# Side-chain requirements of a minibinder against a rhodanese domain

The target was a rhodanese domain-containing protein from Methylobacterium gnaphalii, and the sequence used may represent a single domain of it.

Target sequence: MHNTGLLDPSALSERWLVLDARSAENYRLGHWPRAIRVPVTDWETMAKQTNTDLAQDRHWRGSIGALGIDGRRPVAVYDDGRMTEAARVWFILQHFEWLPPSSMAAGPF

Starting minibinder, 88 residues: QIVIFLADVDGEDEEDIEFFDVDEEELEEIEKELEKILSEDDEDDDEKIKKAVDFLWDEIDKNPNPAFVYVLIKRLYKKIKKFFKKKK

In silico complex, binder last:
Amino acid sequence: MHNTGLLDPSALSERWLVLDARSAENYRLGHWPRAIRVPVTDWETMAKQTNTDLAQDRHWRGSIGALGIDGRRPVAVYDDGRMTEAARVWFILQHFEWLPPSSMAAGPF
Amino acid sequence: QIVIFLADVDGEDEEDIEFFDVDEEELEEIEKELEKILSEDDEDDDEKIKKAVDFLWDEIDKNPNPAFVYVLIKRLYKKIKKFFKKKK
């Protein structure tokens, strides 16, 4: 395997916070052990609205914190393989720096 | 069939991006459009962020191929991050 942003599920351990970006129905039918569902449809909509767009730091830190994401654990997010939902969640989390410090060490200027 | 999207960003991320068979010409045009959004003289940073997200969301919807979406999100995030880091 490669040093990438993609992770084989076998590399996950108990310390990972795992997020499920799939639908509520798919989550109820079965999900990764202890995964926390992200309401990605709501997040997608809010990111487009003026009163909850990504400039609204307090709103988003509150919404992210409510999932238990506090920046202390490595975070993995998955969807049903289309990547679209996982990418939106990933982008939002990166924007608010809730991922491990290594995610901020990307490249010199 | 589940894709795990790790936000582990080190120097090797660009290497895996180069291994995906994606339309580089389309990606370059998308990046140019993002640069226009970020370079608008009459808008503050909050408005630029909003427009950049609207644009990114639309581009993901236009081409929901997993490899394309992965490469796209990584490239555009780096460009947005670099743009706003220069202002700090």
């Amino acid at each position: 395997m490669h040093n990438t942003g993609l992770l084989d599920p076998s590399a996950l351990s108990e310390r990972w916070l795992v997020l499920d970006a799939r639908s509520a129905e798919n989550y109820r039918l079965g999900h990764w052990p202890r995964a926390i569902r992200v309401p990605v449809t709501d997040w997608e909509t809010m990111a487009k609205q003026t009163n909850t767009d990504l400039a609204q730091d307090r709103h988003w830190r509150g919404s992210i914190g409510a999932l238990g994401i506090d920046g202390r654990r490595p975070v993995a997010v998955y969807d049903d393989g289309r990547m679209t939902e996982a990418a939106r969640v990933w982008f939002i989390l990166q924007h608010f720096e809730w991922l491990p410090p290594s995610s901020m060490a990307a490249g010199p200027f | 069939q589940i894709v795990i999207f790790l936000a582990d960003v080190d120097g090797e991320d660009e290497e895996d991006i180069e291994f995906f068979d994606v339309d580089e010409e389309e990606l370059e045009e998308i990046e140019k459009e993002l640069e226009k959004i970020l370079s608008e003289d009459d808008e503050d940073d909050d408005e630029k962020i909003k427009k950049a997200v609207d644009f990114l969301w639309d581009e993901i919807d236009k081409n929901p191929n997993p490899a394309f979406v992965y490469v796209l999100i990584k490239r555009l995030y780096k460009k947005i991050k670099k743009f706003f880091k220069k202002k700090k």

The site comprised the target's N-terminal segment, a strand at Val75 to Tyr78, a helical face bearing Trp90 and Phe91, and the region from Glu44 to Ala55. All structures and binding outcomes were computed, and none came from measurement. Each step modified the running best, initially the starting design, and was compared with it. Residues belong to the binder unless assigned to the target.

## 1. Gln1→Met + Tyr70→Glu

Gln1 had no stable contact, whereas Tyr70, in helix 4, lay against target Gly5 and Leu6 and hydrogen-bonded to the Gly5 backbone. The pair was predicted to destabilize the complex severely, and no reliable pose emerged. Placing a carboxylate on this nonpolar patch was the likelier cause.

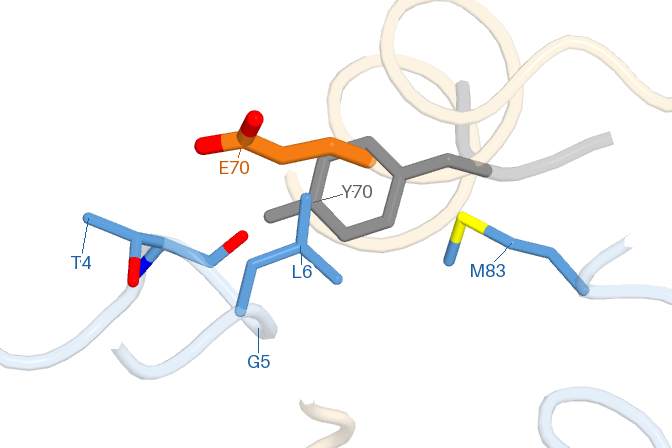
Tyr70→Glu beside target Gly5 and Leu6, with the old side chain gray, the new one orange and target residues blue. Here and below, any dashes link polar atoms that lie close in one sampled model; the text goes by what most predictions agree on, which may be fewer bonds.

## 2. Leu56→Tyr + Trp57→Asp + Asp58→Gly + Tyr77→Val

Leu56, Trp57 and Tyr77 all touched target Phe91. Trp57 also spanned target Glu44, Ala47, Lys48, Arg88 and Ile92, while Asp58 grazed target Lys48. These substitutions were expected to hurt greatly. The binder could not be placed with confidence, plausibly because large aromatic anchors had been removed.

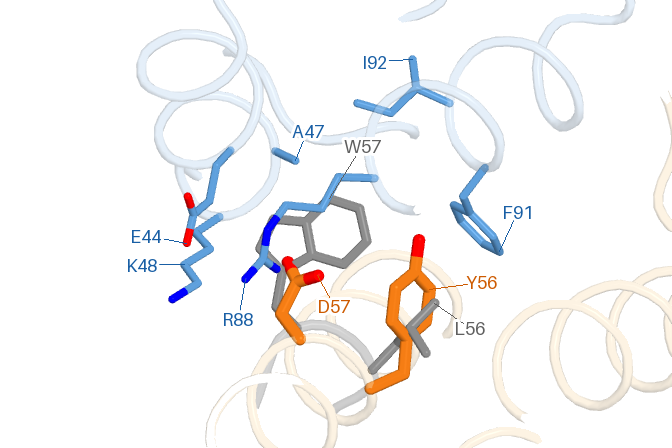
Trp57→Asp and Leu56→Tyr, overlaid on the earlier pose, near target Arg88 and Phe91.

## 3. Glu12→Ser + Leu56→Phe

Glu12 made no lasting contact, and Leu56, in helix 3, rested on target Phe91. A large predicted destabilization followed. Phe56 reached target Ala87 as well, but the binder shifted and Trp57 lost target Phe91, suggesting that the added ring crowded its neighbor.

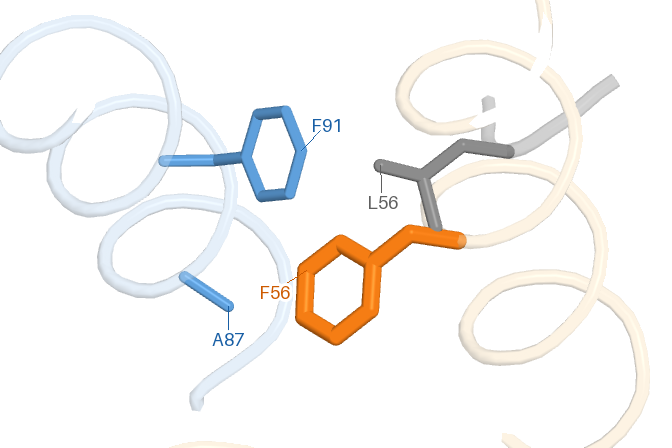
Leu56→Phe with target Ala87 and Phe91.

## 4. Ala7→Arg + Asp10→Asn + Ile49→Leu + Pro66→Gln

Ala7 and Asp10, both in a loop, only brushed the target. Ile49 contacted target Leu54 and His95, and Pro66 met target Arg82. The combination was predicted to stabilize the complex, and all four substitutions were carried forward.

Arg7 formed a salt bridge with target Glu97 and paired its backbone with target Val75. Gln66 hydrogen-bonded to the backbone of target Gly81, which proline cannot do, and touched target Met83. Leu49 kept its predecessor's partners, and Asn10 had none. The new polar bonds may have contributed, but no substitution was isolated.

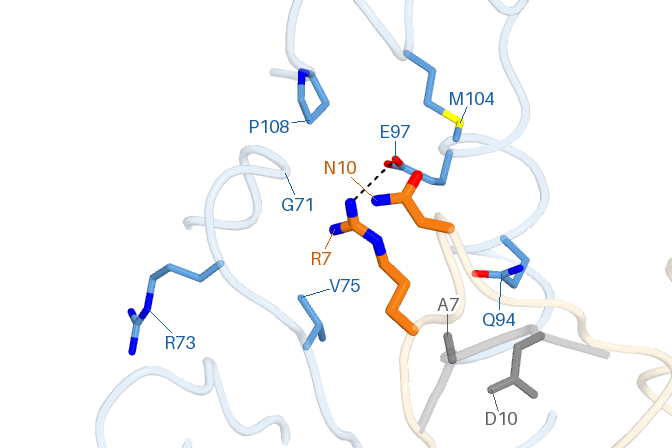
Ala7→Arg and Asp10→Asn, with target Val75, Gln94 and Glu97.

## 5. Phe5→Met + Leu6→Met + Gln66→Met + Phe84→His

In the binder's first strand, Phe5 nestled among target Leu6, Val77, Met83, Ala86, Ala87 and Trp90, and Leu6 touched target Gly5, Leu7 and Trp16. Gln66 bonded to target Gly81, while Phe84 was free. The set was expected to hurt substantially. In an altered pose, Met5 moved toward target Pro9 and Leu12, and Met66 lacked the hydrogen bond. Vacating the phenylalanine pocket probably mattered.

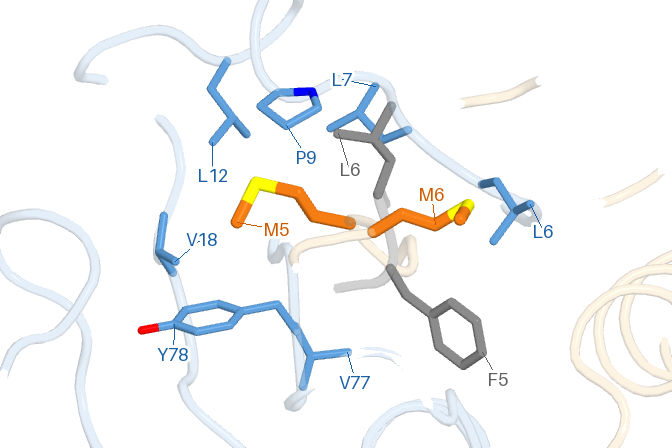
Phe5→Met and Leu6→Met near target Pro9, Leu12 and Val77, with the old binder overlaid on the new pose.

## 6. Val9→His + Tyr77→Val

Val9 skimmed target Glu97. Tyr77, in helix 4, covered target Trp90, Phe91 and Gln94 and bonded to the Gln94 backbone. The complex was predicted to be far less stable, and its pose was uncertain. Valine has neither tyrosine's reach nor its hydroxyl, which may explain the result.

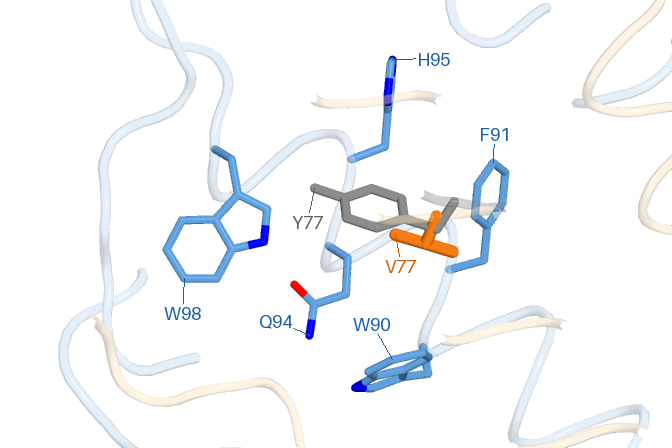
Tyr77→Val facing target Trp90, Phe91 and Gln94.

## 7. Phe5→Trp + Asp61→Lys + Gln66→His + Tyr77→Met

Phe5 filled its pocket, Gln66 engaged target Gly81, and Tyr77 lay over target Trp90 and Phe91. Asp61 formed a salt bridge with target Arg88, although it also sat near target Glu44. The variant was predicted to destabilize the complex heavily and gave no dependable pose. An oversized ring, a reversed charge or the missing tyrosine could each have been responsible.

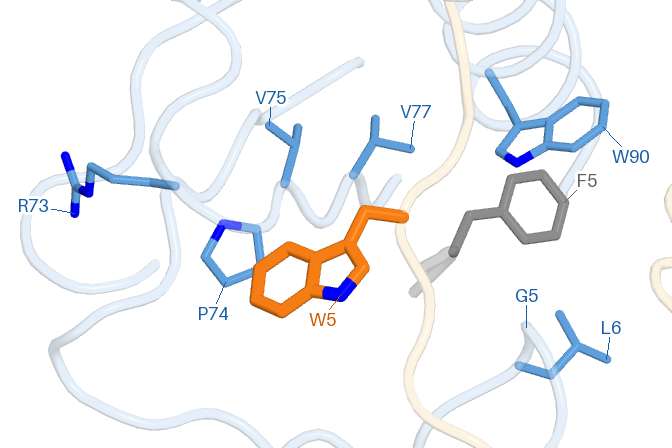
Phe5→Trp, overlaid on the earlier pose, near target Leu6, Val77 and Trp90.

## 8. Phe5→Val + Leu6→Phe + Asp8→His + Trp57→Ile

Phe5 and Leu6 held the strand against the target, Asp8 grazed target Gln94, and Trp57 bridged the target's Glu44 and Phe91 helices. Changing them was expected to do considerable harm. The binder moved, Val5 left the pocket, and Ile57 retained only target Arg88 and Phe91. The smaller side chains apparently could not cover the same surfaces.

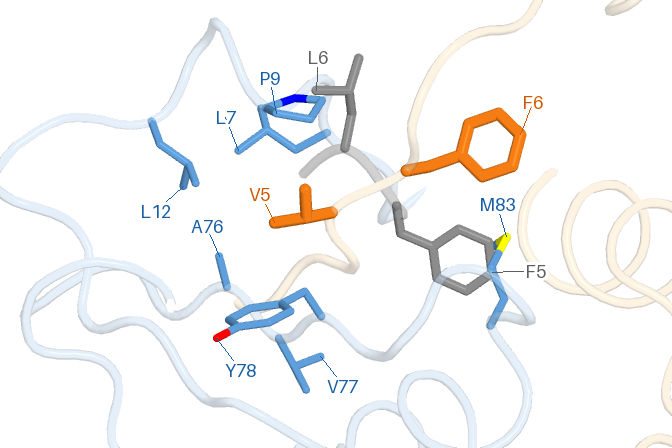
Phe5→Val and Leu6→Phe near target Leu7, Val77 and Met83, with the old binder overlaid on the new pose.

## 9. Phe5→Tyr + Asp8→Glu + Lys74→Pro + Lys85→Ala

Phe5 and Lys74 both contacted target Trp90, Asp8 was peripheral, and Lys85 had no partner. Predicted stability fell sharply. In the shifted complex, Tyr5 touched only target Val77. Its hydroxyl may have suited the nonpolar pocket poorly, although Pro74 could also have distorted helix 4.

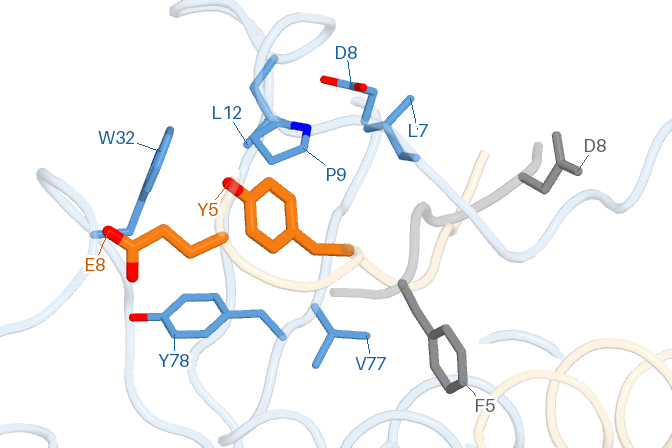
Phe5→Tyr and Asp8→Glu near target Pro9 and Val77, with the old binder overlaid on the new pose.

## 10. Phe19→Leu + Leu49→Gln

Phe19 lay outside the interface, and Leu49, in helix 3, sat against target Leu54 and His95. The pair was expected to hurt badly. Gln49 scarcely reached target His95 and the pose changed, consistent with a polar amide being a poor partner for leucine. An effect of Leu19 on the binder's fold remained possible.

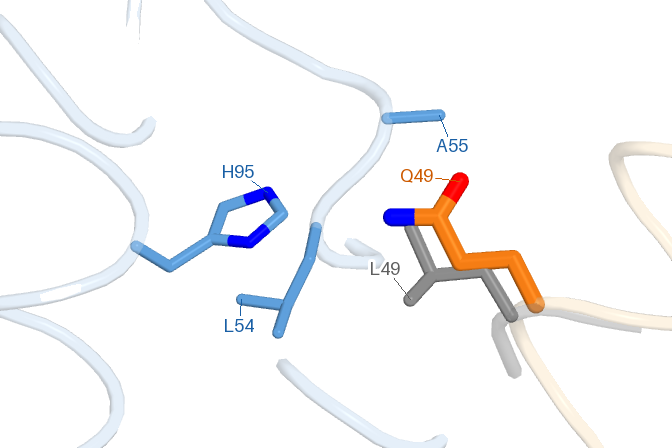
Leu49→Gln beside target Leu54 and His95.

## 11. Lys50→Gln + Asp54→Glu

Lys50 ran along target Lys48, Gln49, Thr50 and Asp53, while Asp54 lightly touched target Lys48. These substitutions were predicted to destabilize the complex strongly. Gln50 bonded to the backbone of target Ala47 instead, Glu54 made no stable contact, and the binder was displaced. The loop around target Asp53 seemed to prefer a long, positive side chain.

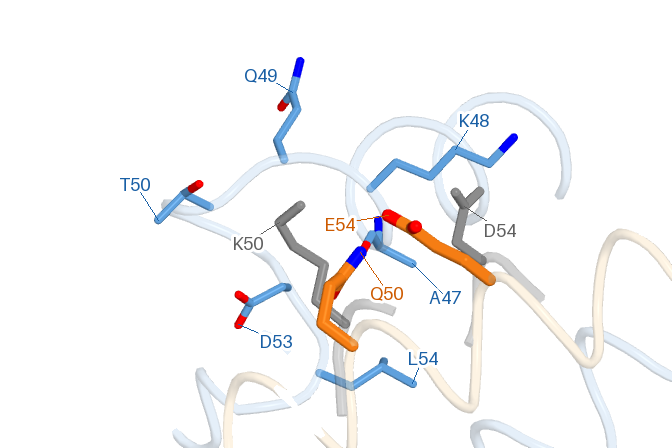
Lys50→Gln and Asp54→Glu near target Ala47, Lys48 and Asp53.

## 12. Gln1→Arg + Lys50→Asn

Gln1 shared a backbone hydrogen bond with target Gly81, and Lys50 lined the target loop from Lys48 to Asp53. The expected effect was a large loss of stability. Arg1 preserved the backbone bond, but Asn50 reached only target Asp53, again pointing to length and charge at position 50.

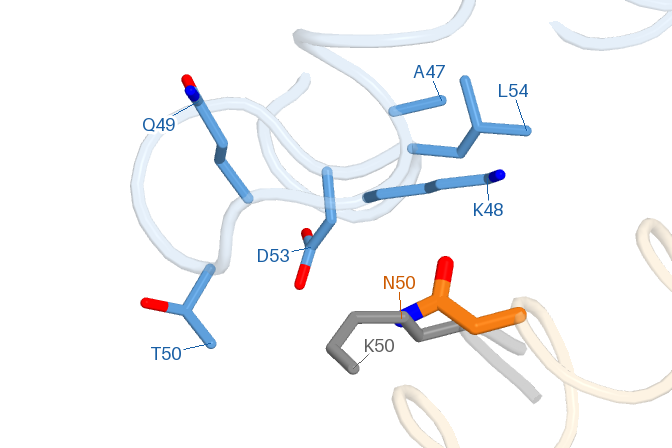
Lys50→Asn with target Lys48, Thr50 and Asp53.

## 13. Arg7→Gln + Asp8→Val + Phe20→Ile + Ile60→Asn

Arg7 paired with target Glu97, and Asp8 brushed target Gln94. Phe20 rested on target Thr4 and Leu6, and Ile60 on target Thr84 and Arg88. Together the substitutions were expected to hurt severely, and no credible pose was found. Lost nonpolar packing at positions 20 and 60 offered one explanation.

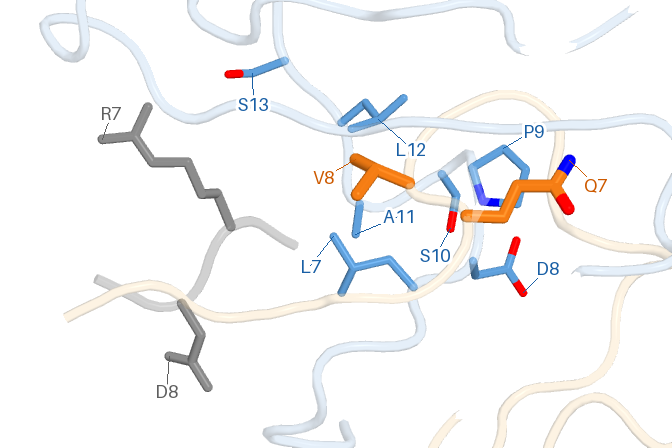
Arg7→Gln and Asp8→Val, overlaid on the earlier pose, near target Leu7, Pro9 and Leu12.

## 14. Asp13→Gln + Ile73→His

Asp13 had no steady partner, whereas Ile73, in helix 4, fitted against target Ala87, Trp90 and Phe91. Substantial destabilization was predicted. His73 exchanged target Ala87 for Gln94 as the binder moved, suggesting that a polar ring fitted this hydrophobic center poorly.

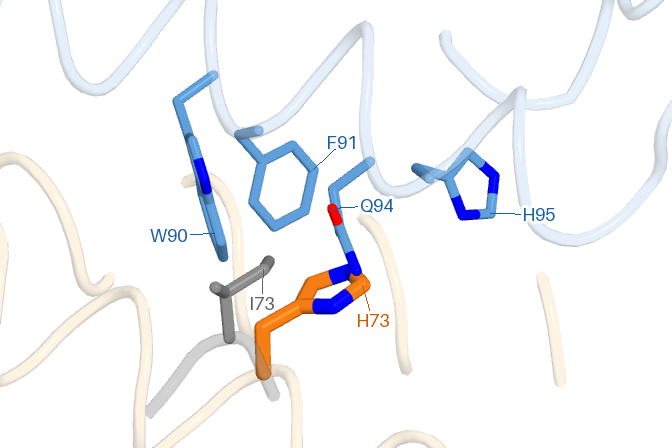
Ile73→His near target Trp90, Phe91 and Gln94, with the old binder overlaid on the new pose.

## 15. Arg7→Lys + Lys85→Gln

Arg7 engaged target Val75 and Glu97, while Lys85 stood clear of the interface. Predicted stability was essentially unchanged, and the running best was retained. Lys7 only grazed target Gln94 and Glu97, so the salt bridge gained in step 4 appeared dispensable.

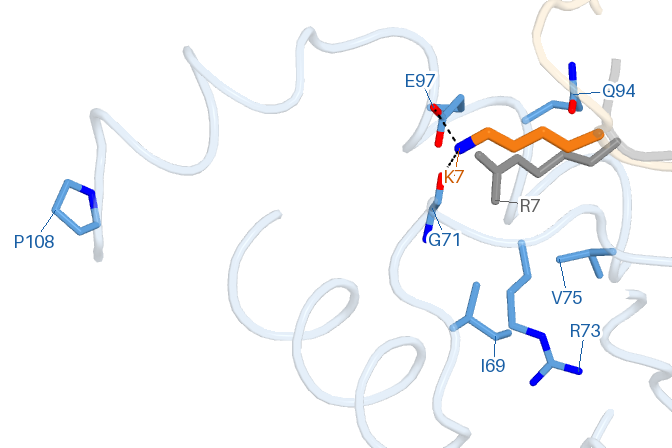
Arg7→Lys with target Val75, Gln94 and Glu97.

## 16. Ile4→Met + Lys50→Arg

Ile4, in the strand, paired its backbone with target Leu7 and also touched target Pro9, Leu12 and Ala76. Lys50 lay beside target Asp53 without a salt bridge. The pair was expected to help, and it became the running best.

Met4 kept the backbone pairing and reached target Tyr78 in place of Ala76. Arg50 kept the loop contacts and added a salt bridge to target Asp53, while Asp54 settled against target Lys48. Arginine's length and charge fitted the pattern of steps 11 and 12, though Met4 may have shared the credit.

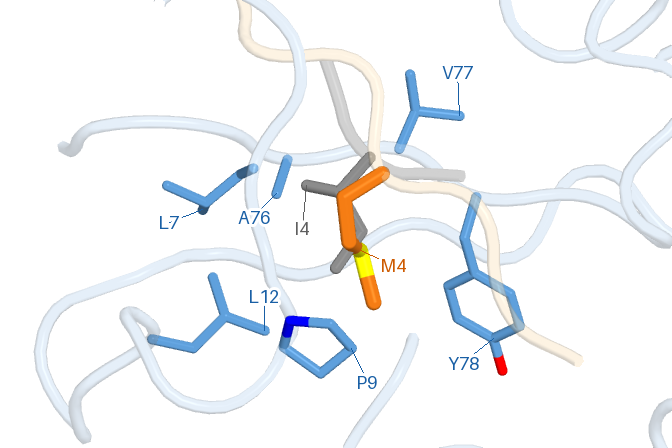
Ile4→Met among target Leu7, Pro9, Leu12 and Tyr78.

## 17. Leu6→Met + Asp16→Tyr

Leu6 touched target Gly5 and Trp16 and made backbone bonds with target Gly5 and Trp90. Asp16, in helix 1, contacted target Thr4 and Gly5. The substitutions were predicted to make little difference and were not kept. Met6 made only glancing contacts, and Tyr16 moved to target Asn3. This tolerance suggested that Met6 was not the main liability in step 5.

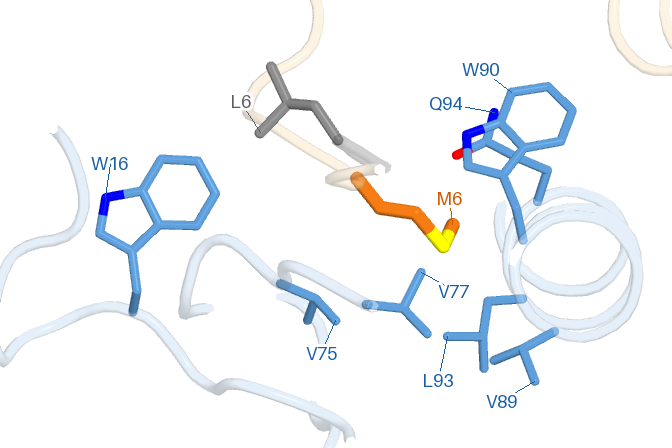
Leu6→Met near target Trp16, Val75 and Trp90.

## 18. Glu14→Leu + Ile60→Ala

Glu14 had no persistent contact, and Ile60, in helix 3, leaned on target Thr84 and Arg88. A steep drop in stability was predicted. Leu14 barely met target Gly5, Ala60 hardly reached target Arg88, and the pose shifted, breaking backbone bonds at Met4 and Leu6. As in step 13, position 60 seemed to need nonpolar bulk.

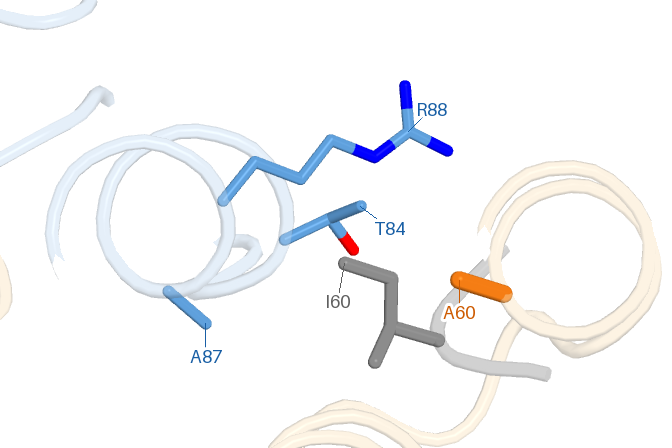
Ile60→Ala facing target Thr84, Ala87 and Arg88.

## The resulting design and the target's preferences

The best design overall came from step 16 and carried Ile4→Met + Ala7→Arg + Asp10→Asn + Ile49→Leu + Lys50→Arg + Pro66→Gln. It was predicted to form a more stable complex than the starting design, with a confidently modelled interface.

Final sequence: QIVMFLRDVNGEDEEDIEFFDVDEEELEEIEKELEKILSEDDEDDDEKLRKAVDFLWDEIDKNPNQAFVYVLIKRLYKKIKKFFKKKK

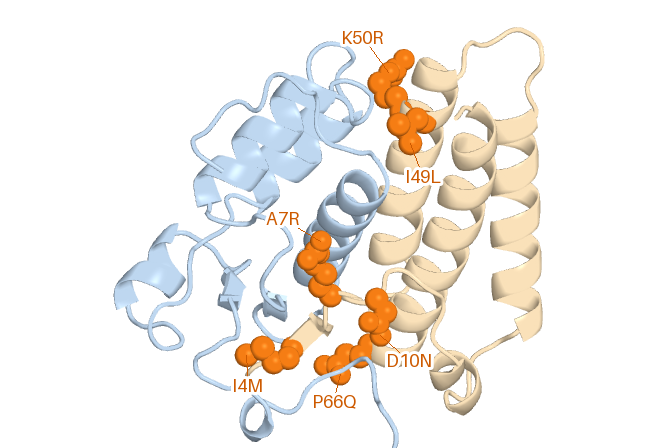
The whole final complex, with the target pale blue, the binder pale orange and side chains differing from the start as orange spheres.

The predictions favored a short strand paired with the target's backbone, with phenylalanine at position 5 in the pocket between target Val77, Met83 and Trp90. They also favored Trp57, Tyr70 and Tyr77 as aromatic anchors, supported by aliphatic side chains at positions 49, 56, 60 and 73. At the rim, they preferred a long, positive residue at position 50, facing target Asp53. Met4 and Gln66 accompanied predicted gains, while positions 6, 7 and 16 tolerated some change.

Because substitutions were always combined, these assignments remained inferences. On that basis, the predictions argued against shrinking the aromatic anchors, enlarging positions 5 or 56, placing polar groups on the hydrophobic surface around target Leu54, Trp90 and Phe91, or shortening and neutralizing position 50.